# Fitting an antibody to an HTH dtxR-type domain

How can a binder grip a surface where opposite charges lie among hydrophobic side chains? This site, on an HTH dtxR-type domain-containing protein from Nitrososphaerota, mixes lysines, acidic residues and aromatic rings across helices, strands and loops. Covering such groups displaces water, so polar atoms need new partners and nonpolar ones need a close fit.

Target sequence: MDILKEEALFVGTAEAEHVEMYLKAIWHIRERGEDVKISTIAKMLNIRKPSVFQMLKKLNAKDLVEYNKAGVTLTEEGEKIGSSMMRNSRLLGNLDG

Starting antibody Fv: VH: QVQLVQSGAEVKKPGASVKVSCKASGYTFTDYYMHWVRQAPGQRLEWMGDIEPDFVLIGYNQKFKGRVTITRDTSASTAYMELSSLRSEDTAVYYCARNGYAAPASWGQGTLVTVSS VL: DIVMTQSPLSLPVTPGEPASISCRSRQSLVYSGGENALAWYLQKPGQSPQLLIYKVSNRASGVPDRFSGSGSGTDFTLKISRVEAEDVGVYYCFQLVDKESTFGGGTKLEIK

A model of the two together, with the target as the first chain:
Amino acid sequence: MDILKEEALFVGTAEAEHVEMYLKAIWHIRERGEDVKISTIAKMLNIRKPSVFQMLKKLNAKDLVEYNKAGVTLTEEGEKIGSSMMRNSRLLGNLDG
Amino acid sequence: QVQLVQSGAEVKKPGASVKVSCKASGYTFTDYYMHWVRQAPGQRLEWMGDIEPDFVLIGYNQKFKGRVTITRDTSASTAYMELSSLRSEDTAVYYCARNGYAAPASWGQGTLVTVSS
Amino acid sequence: DIVMTQSPLSLPVTPGEPASISCRSRQSLVYSGGENALAWYLQKPGQSPQLLIYKVSNRASGVPDRFSGSGSGTDFTLKISRVEAEDVGVYYCFQLVDKESTFGGGTKLEIK
Repeated sequence: MDILKEEALFVGTAEAEHVEMYLKAIWHIRERGEDVKISTIAKMLNIRKPSVFQMLKKLNAKDLVEYNKAGVTLTEEGEKIGSSMMRNSRLLGNLDG
Repeated sequence: QVQLVQSGAEVKKPGASVKVSCKASGYTFTDYYMHWVRQAPGQRLEWMGDIEPDFVLIGYNQKFKGRVTITRDTSASTAYMELSSLRSEDTAVYYCARNGYAAPASWGQGTLVTVSS
Repeated sequence: DIVMTQSPLSLPVTPGEPASISCRSRQSLVYSGGENALAWYLQKPGQSPQLLIYKVSNRASGVPDRFSGSGSGTDFTLKISRVEAEDVGVYYCFQLVDKESTFGGGTKLEIK
């Protein structure tokens, strides 16, 4: 995470990259055939579980994911972002590490 | 292997309460929803409620009108279901079931609760 | 809550023959992302229910491939390509879309 993105002009950009990071993580976990759990997302992103939970609520409010007892799933729009960014992004480097 | 071990059978009088426990082992207790389901003799399965045990997200079947309370003790890896103001029609086998991928997948052995005067 | 209606209520089947069980919901089971949170269970006599199918068509671990699920929206089907004696029991559909999850009324499969 680049601290420069916390400046006023870059705050919106940093939030967008943060959103994309979560959507890519969810997409990747699902593509591995694994349950999309808060604990798995937290481990993959090296973020604490309460922060993951708060972000999932925000993503749900933005209609990018659904989080309920059926699990964490991507909406149609979340799917487009998650799959597209994994295929085309050079900014992510190697998230598999 | 996932195991869900429930408390033993109970006999209760109308108006009393019962609290059934479900002790989990073989997995990380806080990673999965726990469901409570009952079955009266000869009847269909009936969902009573569920809990996400890490953040305490609880859902209830409105049929029970607040008579059901679902709780958990994470240090004991144990979920609880308490049914109050018991009636004879509450005679049933009560099951706990851990959510797998998007559905209850592992079930306890069931707890028979008999309500009679 | 979402009412789930199963048919038939009773299904006598000759061993080796196919069987088909219908589950209809009063409301769509599609949630965001286009997925349907619909599961199928078998409860054999004297046993706890066991999961057969989750998310409409995915077999749970250890479930034979003669079991398959299909459908979307409000109409769902469980098929058994060749019924065996061990398949006897009551089959239930189950939804996890609504805040209040619900089971279907059950279909009793019997060998004839």

All structures and binding effects described here are computed, and none is measured. Binder residues carry H: for the heavy chain or L: for the light chain, and target residues have no prefix. Numbering is sequential along each chain and follows no antibody scheme. Each candidate is built on and compared with the incumbent, the best design so far. The starting antibody has no reliable modelled placement on the target.

## 1. What does G to Q at position L:33 do?

The candidate outperforms the start in silico and becomes the incumbent. The antibody now has a credible pose, in which L:Q33, in CDR-L1, grazes T75 and E76. Such light contact explains little, though replacing a flexible glycine may steady the loop.

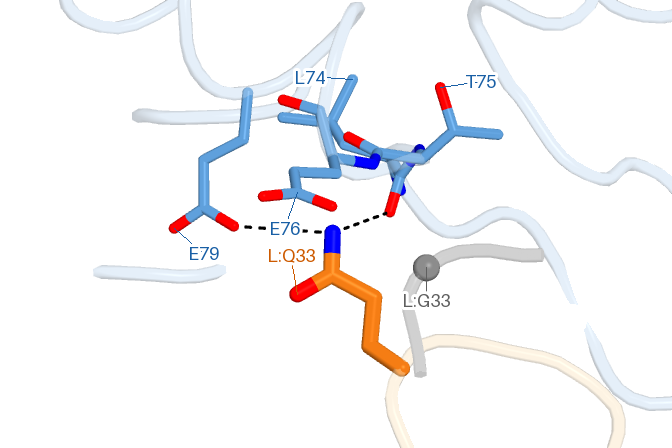
G to Q at position L:33 beside L74, T75, E76 and E79, with the old side chain gray, the new one orange and target residues blue. Throughout, dashed lines are the polar contacts of just the one model drawn; the text follows the consensus of the predictions, so the two can differ.

## 2. How does D to N at position H:50 fare?

It is predicted to be severely damaging, and the incumbent stays. H:D50, in CDR-H2, forms a salt bridge with K69, whereas the asparagine version has no dependable pose. The two side chains are almost the same size, which suggests that the negative charge is what matters beside this lysine.

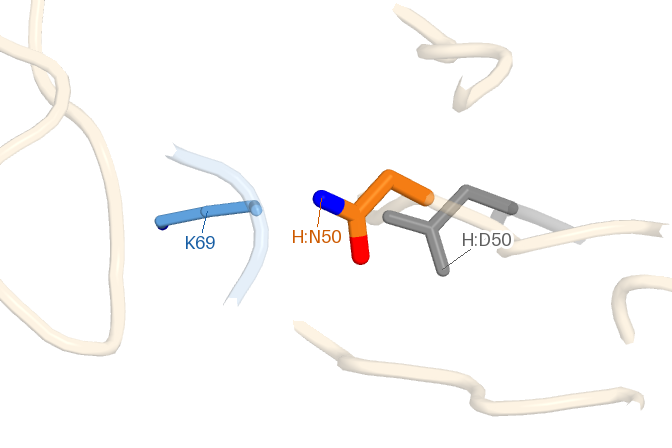
D to N at position H:50, shown with K69.

## 3. What follows from F to H at position H:55 with A to N at position H:102?

The predicted effect is strongly negative, so neither is kept. H:F55, in CDR-H2, rests against I38, K49, P50 and F53, while H:A102, in CDR-H3, just brushes A70. The candidate cannot be placed reliably. Both substitutions put polar groups against largely nonpolar surfaces, and either could be responsible.

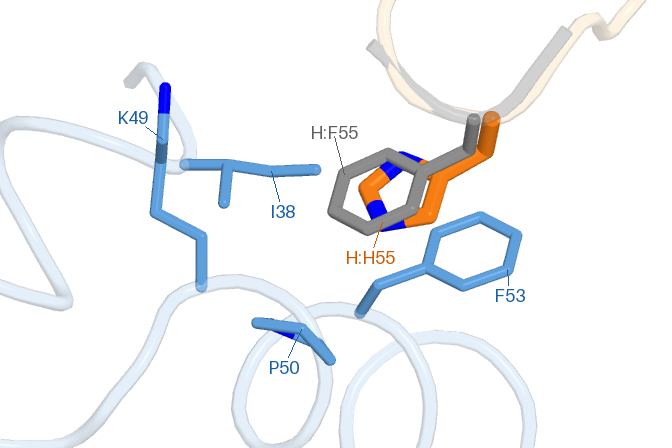
F to H at position H:55, with I38, K49, P50 and F53.

## 4. What happens with Q to P at position L:33?

Proline is predicted to boost binding greatly, giving a new incumbent. Where glutamine only skims T75 and E76, L:P33 nestles against both and reaches E79. Its ring restricts the backbone and may hold CDR-L1 in a shape that suits the start of this helix.

The wider interface shifts too. H:D31 trades a salt bridge with K37 for one with K49, H:Y33 settles against N68, and H:E52 gains a hydrogen bond to Y67. L:S32 gives up its hydrogen bond and packing with T73.

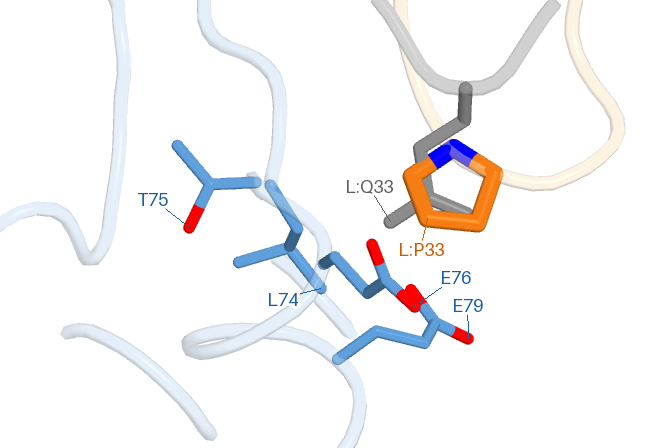
Q to P at position L:33, with L74, T75, E76 and E79.

## 5. What is the effect of L to Y at position L:96?

The candidate underperforms by a wide margin in silico, and leucine stays. Both side chains lie against K69 and A70 from CDR-L3, but with tyrosine present, H:Y101 loses its packing against E34 and D35. The larger ring may disturb the seating of CDR-H3, so preserving local contacts does not guarantee a harmless substitution.

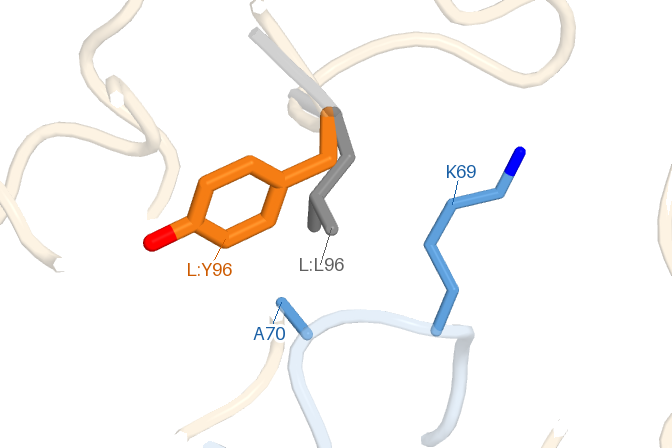
L to Y at position L:96, near K69 and A70.

## 6. How do Y to N at position H:101 and K to I at position L:99 fare together?

The pair is predicted to diminish binding and is dropped. H:Y101, in CDR-H3, covers E34 and D35 and makes a backbone hydrogen bond to D35, while asparagine keeps only the packing with D35. L:I99 retains lysine's backbone hydrogen bond to K69. Elsewhere, L:S32 regains contact with T73 and H:E52 loses its bond to Y67. The missing ring is a plausible cause, but the substitutions are not separated here.

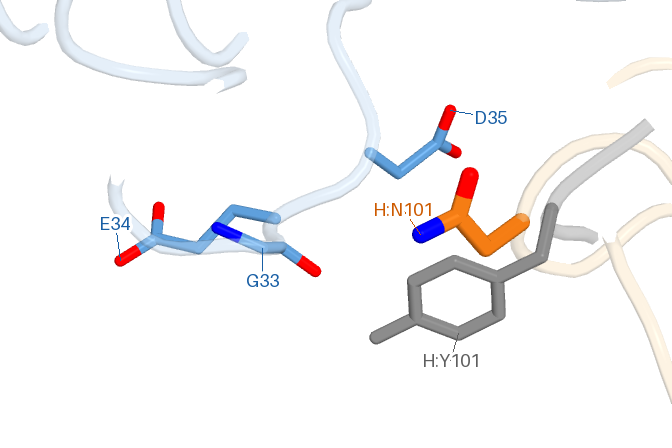
Y to N at position H:101, with G33, E34 and D35.

## 7. What comes of N to Q at position H:99 with S to R at position L:32?

Together they are predicted to be highly damaging, and the incumbent stands. H:N99 hydrogen-bonds to the backbone of K69, and L:S32 to that of L74. With both lengthened, no trustworthy pose emerges. Bonds to a backbone demand precise reach, so either replacement might overshoot.

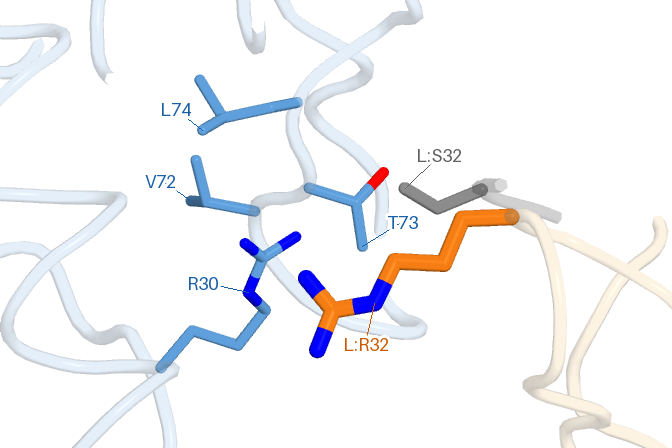
S to R at position L:32, with R30, V72, T73 and L74.

## 8. What does A to E at position H:102 change?

The predicted effect is sharply negative, so alanine remains. Its methyl group sits against A70 in the incumbent, while the glutamate candidate lacks a convincing pose. This spot probably offers little room for a larger polar group and no partner for a charge.

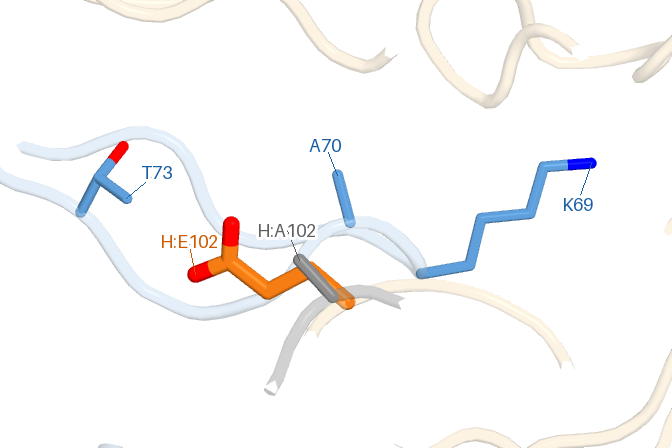
A to E at position H:102, beside K69, A70 and T73.

## 9. What about T to Q at position H:30 with Y to D at position H:101?

This candidate falls far below the incumbent in silico and is discarded. H:T30, in CDR-H1, makes only glancing contact with K49, while H:Y101 lies along E34 and D35. No reliable pose survives the pair. Aspartate could be repelled by that acidic loop, although a contribution from glutamine cannot be excluded.

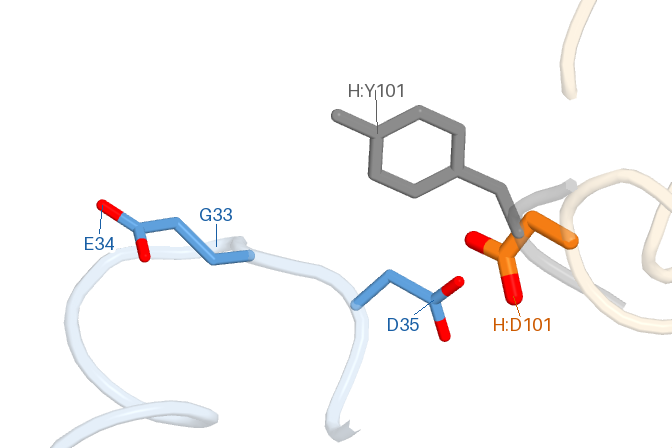
Y to D at position H:101, with G33, E34 and D35.

## 10. How does S to R at position L:32 behave alone?

It is predicted to diminish binding steeply and is not retained. Serine bonds to the L74 backbone, but with arginine the complex has no settled arrangement. This substitution could thus account for candidate 7 by itself. Despite the glutamates nearby, the position seems to need a short side chain more than a positive charge.

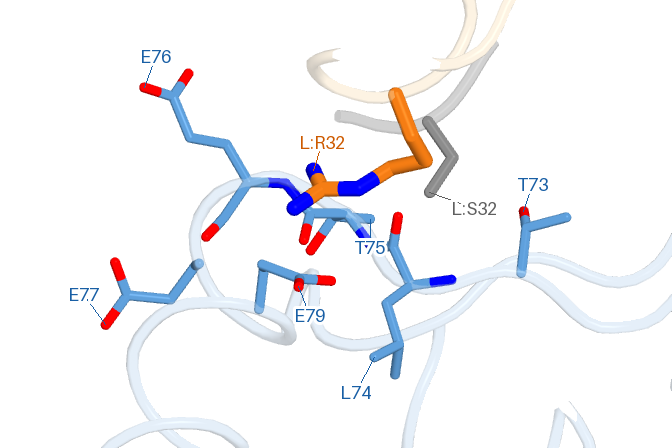
S to R at position L:32, laid onto the incumbent's pose, with T73, L74, T75, E76, E77 and E79.

## 11. What results from N to E at position H:99?

Glutamate underperforms heavily in silico, so asparagine stays in CDR-H3. H:N99 bonds to the K69 backbone, whereas the candidate cannot be positioned with confidence. An acid might seem suited to a lysine, but the existing partner is the main chain. Glutamate is longer and cannot donate a hydrogen bond as an amide can, and either difference may matter.

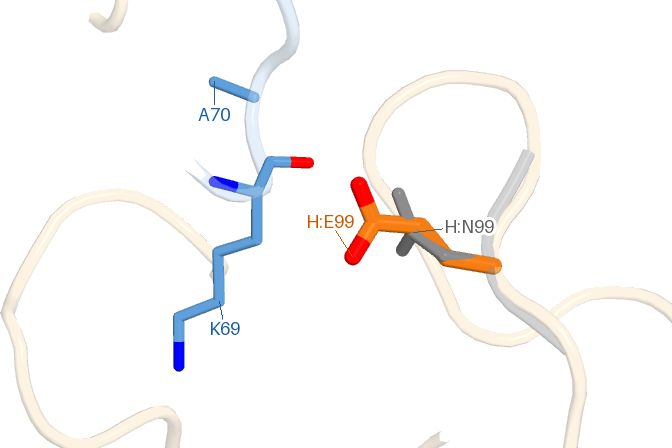
N to E at position H:99, overlaid on the incumbent's pose beside K69 and A70.

## 12. What happens with Y to K at position H:101?

The predicted effect is very negative, and tyrosine is kept. Its contacts with E34 and D35 give way to an uncertain pose. Lysine complements the loop's charge, but its flexible chain presumably cannot replace a broad, flat ring.

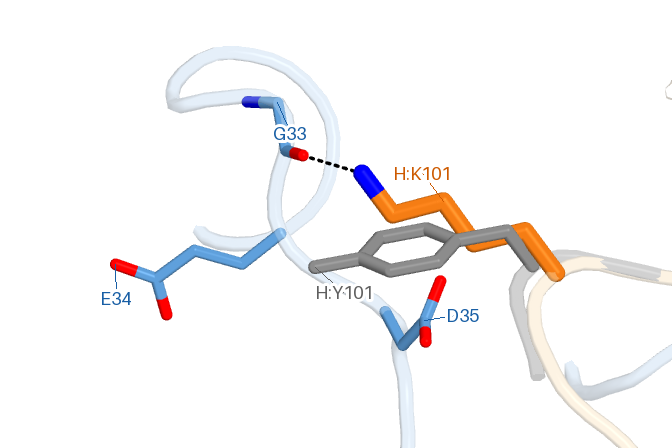
Y to K at position H:101, near G33, E34 and D35.

## 13. How does E to V at position H:52 fare?

Valine is predicted to be deeply damaging, leaving the incumbent unchanged. H:E52, in CDR-H2, both touches Y67 and hydrogen-bonds to it, and the candidate has no credible pose. Valine's side chain cannot form that bond, which suggests that this tyrosine needs a polar partner.

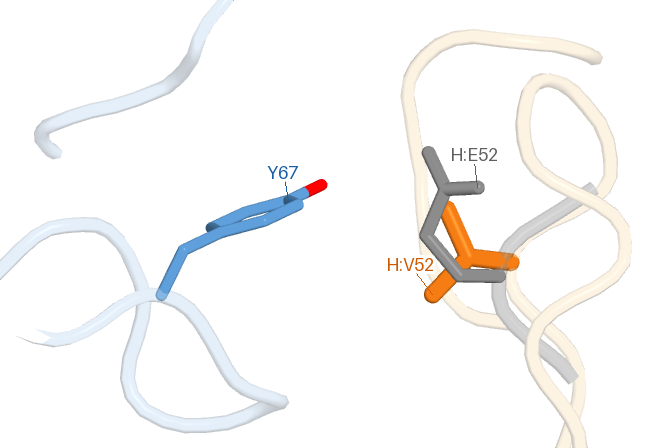
E to V at position H:52, placed on the incumbent's pose next to Y67.

## 14. What does Y to H at position H:101 do?

Histidine underperforms in silico and is set aside, though the drop is less severe than with lysine. It hydrogen-bonds to D35 but lacks tyrosine's packing against E34 and D35. As in candidate 6, L:S32 picks up T73 while H:E52 loses its bond to Y67. The smaller ring apparently preserves a pose but covers too little of the loop.

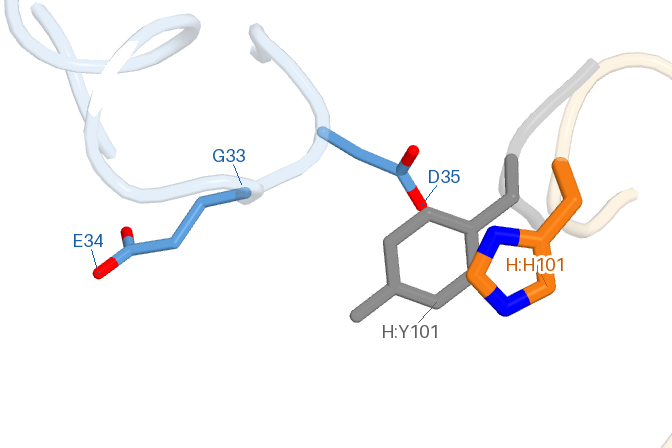
Y to H at position H:101, with G33, E34 and D35.

## 15. What follows from S to Q at position L:101?

The substitution is predicted to diminish binding drastically, so serine remains. L:S101, in CDR-L3, hydrogen-bonds to K69, while the glutamine version finds no dependable placement. Glutamine can also form hydrogen bonds, so its extra length is the likely difficulty among the many residues surrounding this lysine.

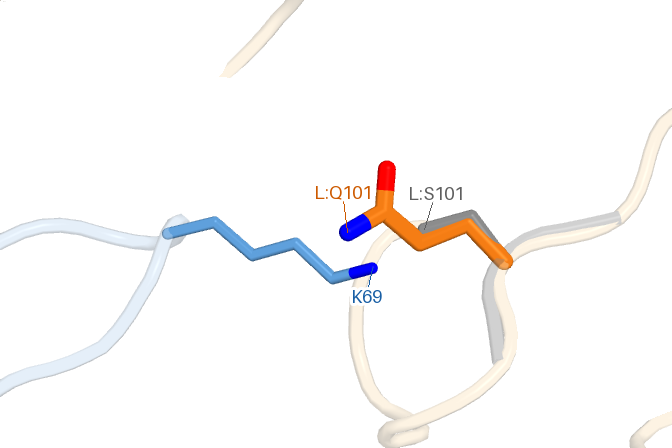
S to Q at position L:101, laid onto the incumbent's pose with K69.

## 16. What is the effect of Y to R at position H:101?

Arginine is predicted to be severely damaging and is not adopted. Tyrosine's fit along E34 and D35 is replaced by no reliable pose at all. Taken with lysine and histidine, this suggests that the loop responds to the ring's size and shape more than to an opposite charge.

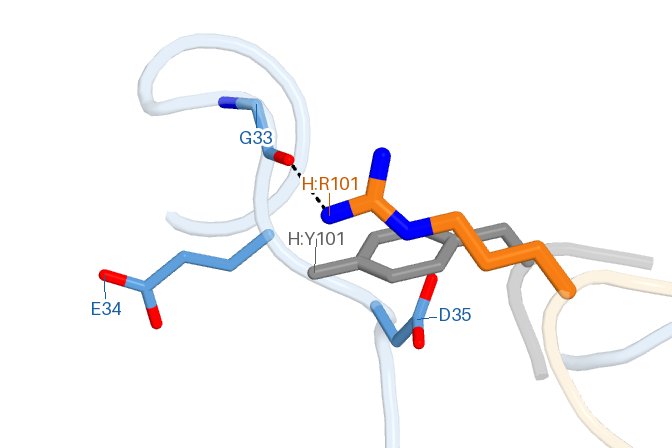
Y to R at position H:101, beside G33, E34 and D35.

## 17. How does L to Y at position H:57 fare?

The candidate underperforms badly in silico, and leucine is retained. H:L57, in CDR-H2, fits against F53 and Y67, whereas the tyrosine version cannot be placed convincingly. Aromatic neighbours do not necessarily welcome another ring, which may be too long and rigid for this space.

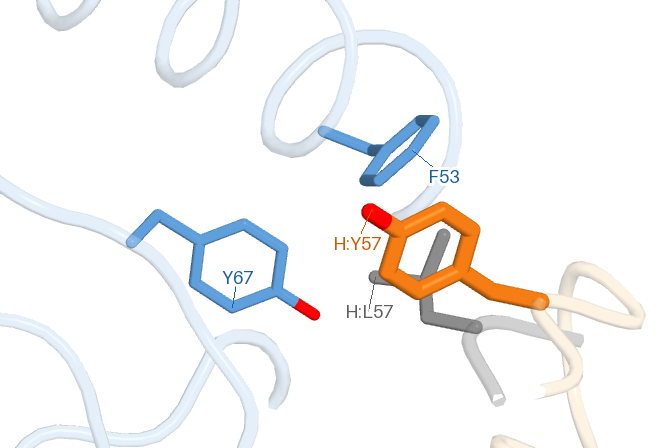
L to Y at position H:57, with F53 and Y67.

## 18. What comes of Y to W at position H:33 with E to D at position H:52?

The pair is predicted to be advantageous, and both enter the incumbent. In CDR-H1, H:W33 keeps tyrosine's packing along Y67, N68 and K69 and adds a hydrogen bond to Y67. H:D52 preserves glutamate's bond and packing with Y67. Elsewhere, H:T30 gains a hydrogen bond to K49, H:D50 packs against K69, and H:D31 exchanges its hydrogen bond to S39 for packing. The shorter acid may make room for the larger ring, but neither substitution can be credited alone.

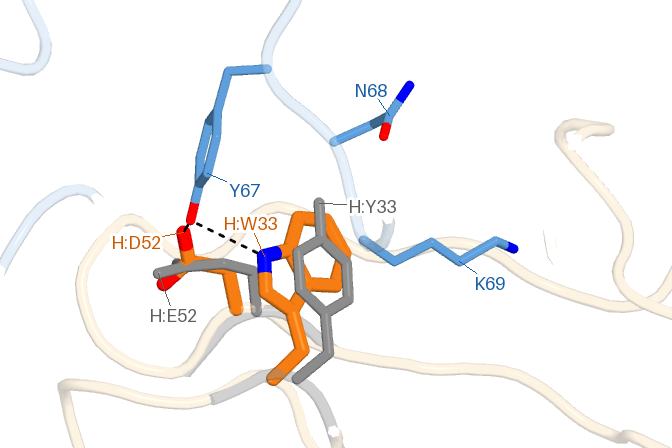
Y to W at position H:33 and E to D at position H:52, with Y67, N68 and K69.

## What does this target want from a binder?

Candidate 18 is the best design overall, carrying L:P33, H:W33 and H:D52. It far outperforms the start in silico and has a confidently modelled interface.

Its sequences: VH: QVQLVQSGAEVKKPGASVKVSCKASGYTFTDYWMHWVRQAPGQRLEWMGDIDPDFVLIGYNQKFKGRVTITRDTSASTAYMELSSLRSEDTAVYYCARNGYAAPASWGQGTLVTVSS VL: DIVMTQSPLSLPVTPGEPASISCRSRQSLVYSPGENALAWYLQKPGQSPQLLIYKVSNRASGVPDRFSGSGSGTDFTLKISRVEAEDVGVYYCFQLVDKESTFGGGTKLEIK

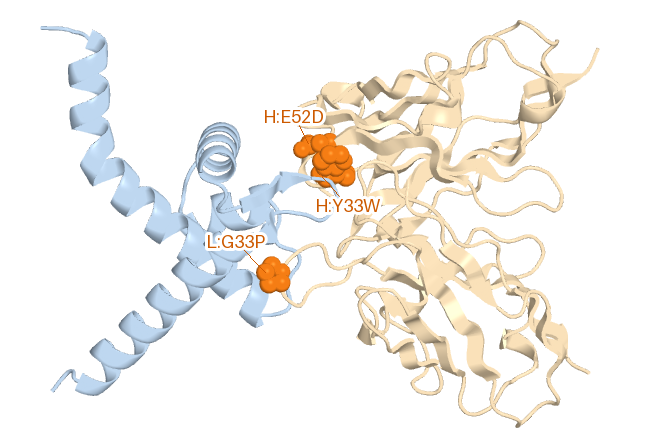
The final complex, with the target pale blue, the binder pale orange and side chains that differ from the start as orange spheres.

The predictions favor a close enclosure around K69: an acid at H:50, short hydrogen-bonding side chains at H:N99 and L:S101, and leucine at L:96, with H:A102 against neighbouring A70. At Y67, they favor H:W33 together with H:D52, both forming hydrogen bonds.

On the helical face, the modelled interface sets nonpolar H:F55 and H:L57 against F53 and its neighbours, while H:D31 and H:D54 form salt bridges with K49. Along E34 and D35, tyrosine at H:101 is preferred to every replacement tried. In CDR-L1, the predictions favor a small serine at L:32 by the L74 backbone and proline at L:33 against T75, E76 and E79.

They disfavor removing the acids at H:50 or H:52, lengthening the short polar contacts, enlarging the leucines to tyrosine, placing a charge at H:102, and adding positive side chains simply because the target is acidic nearby.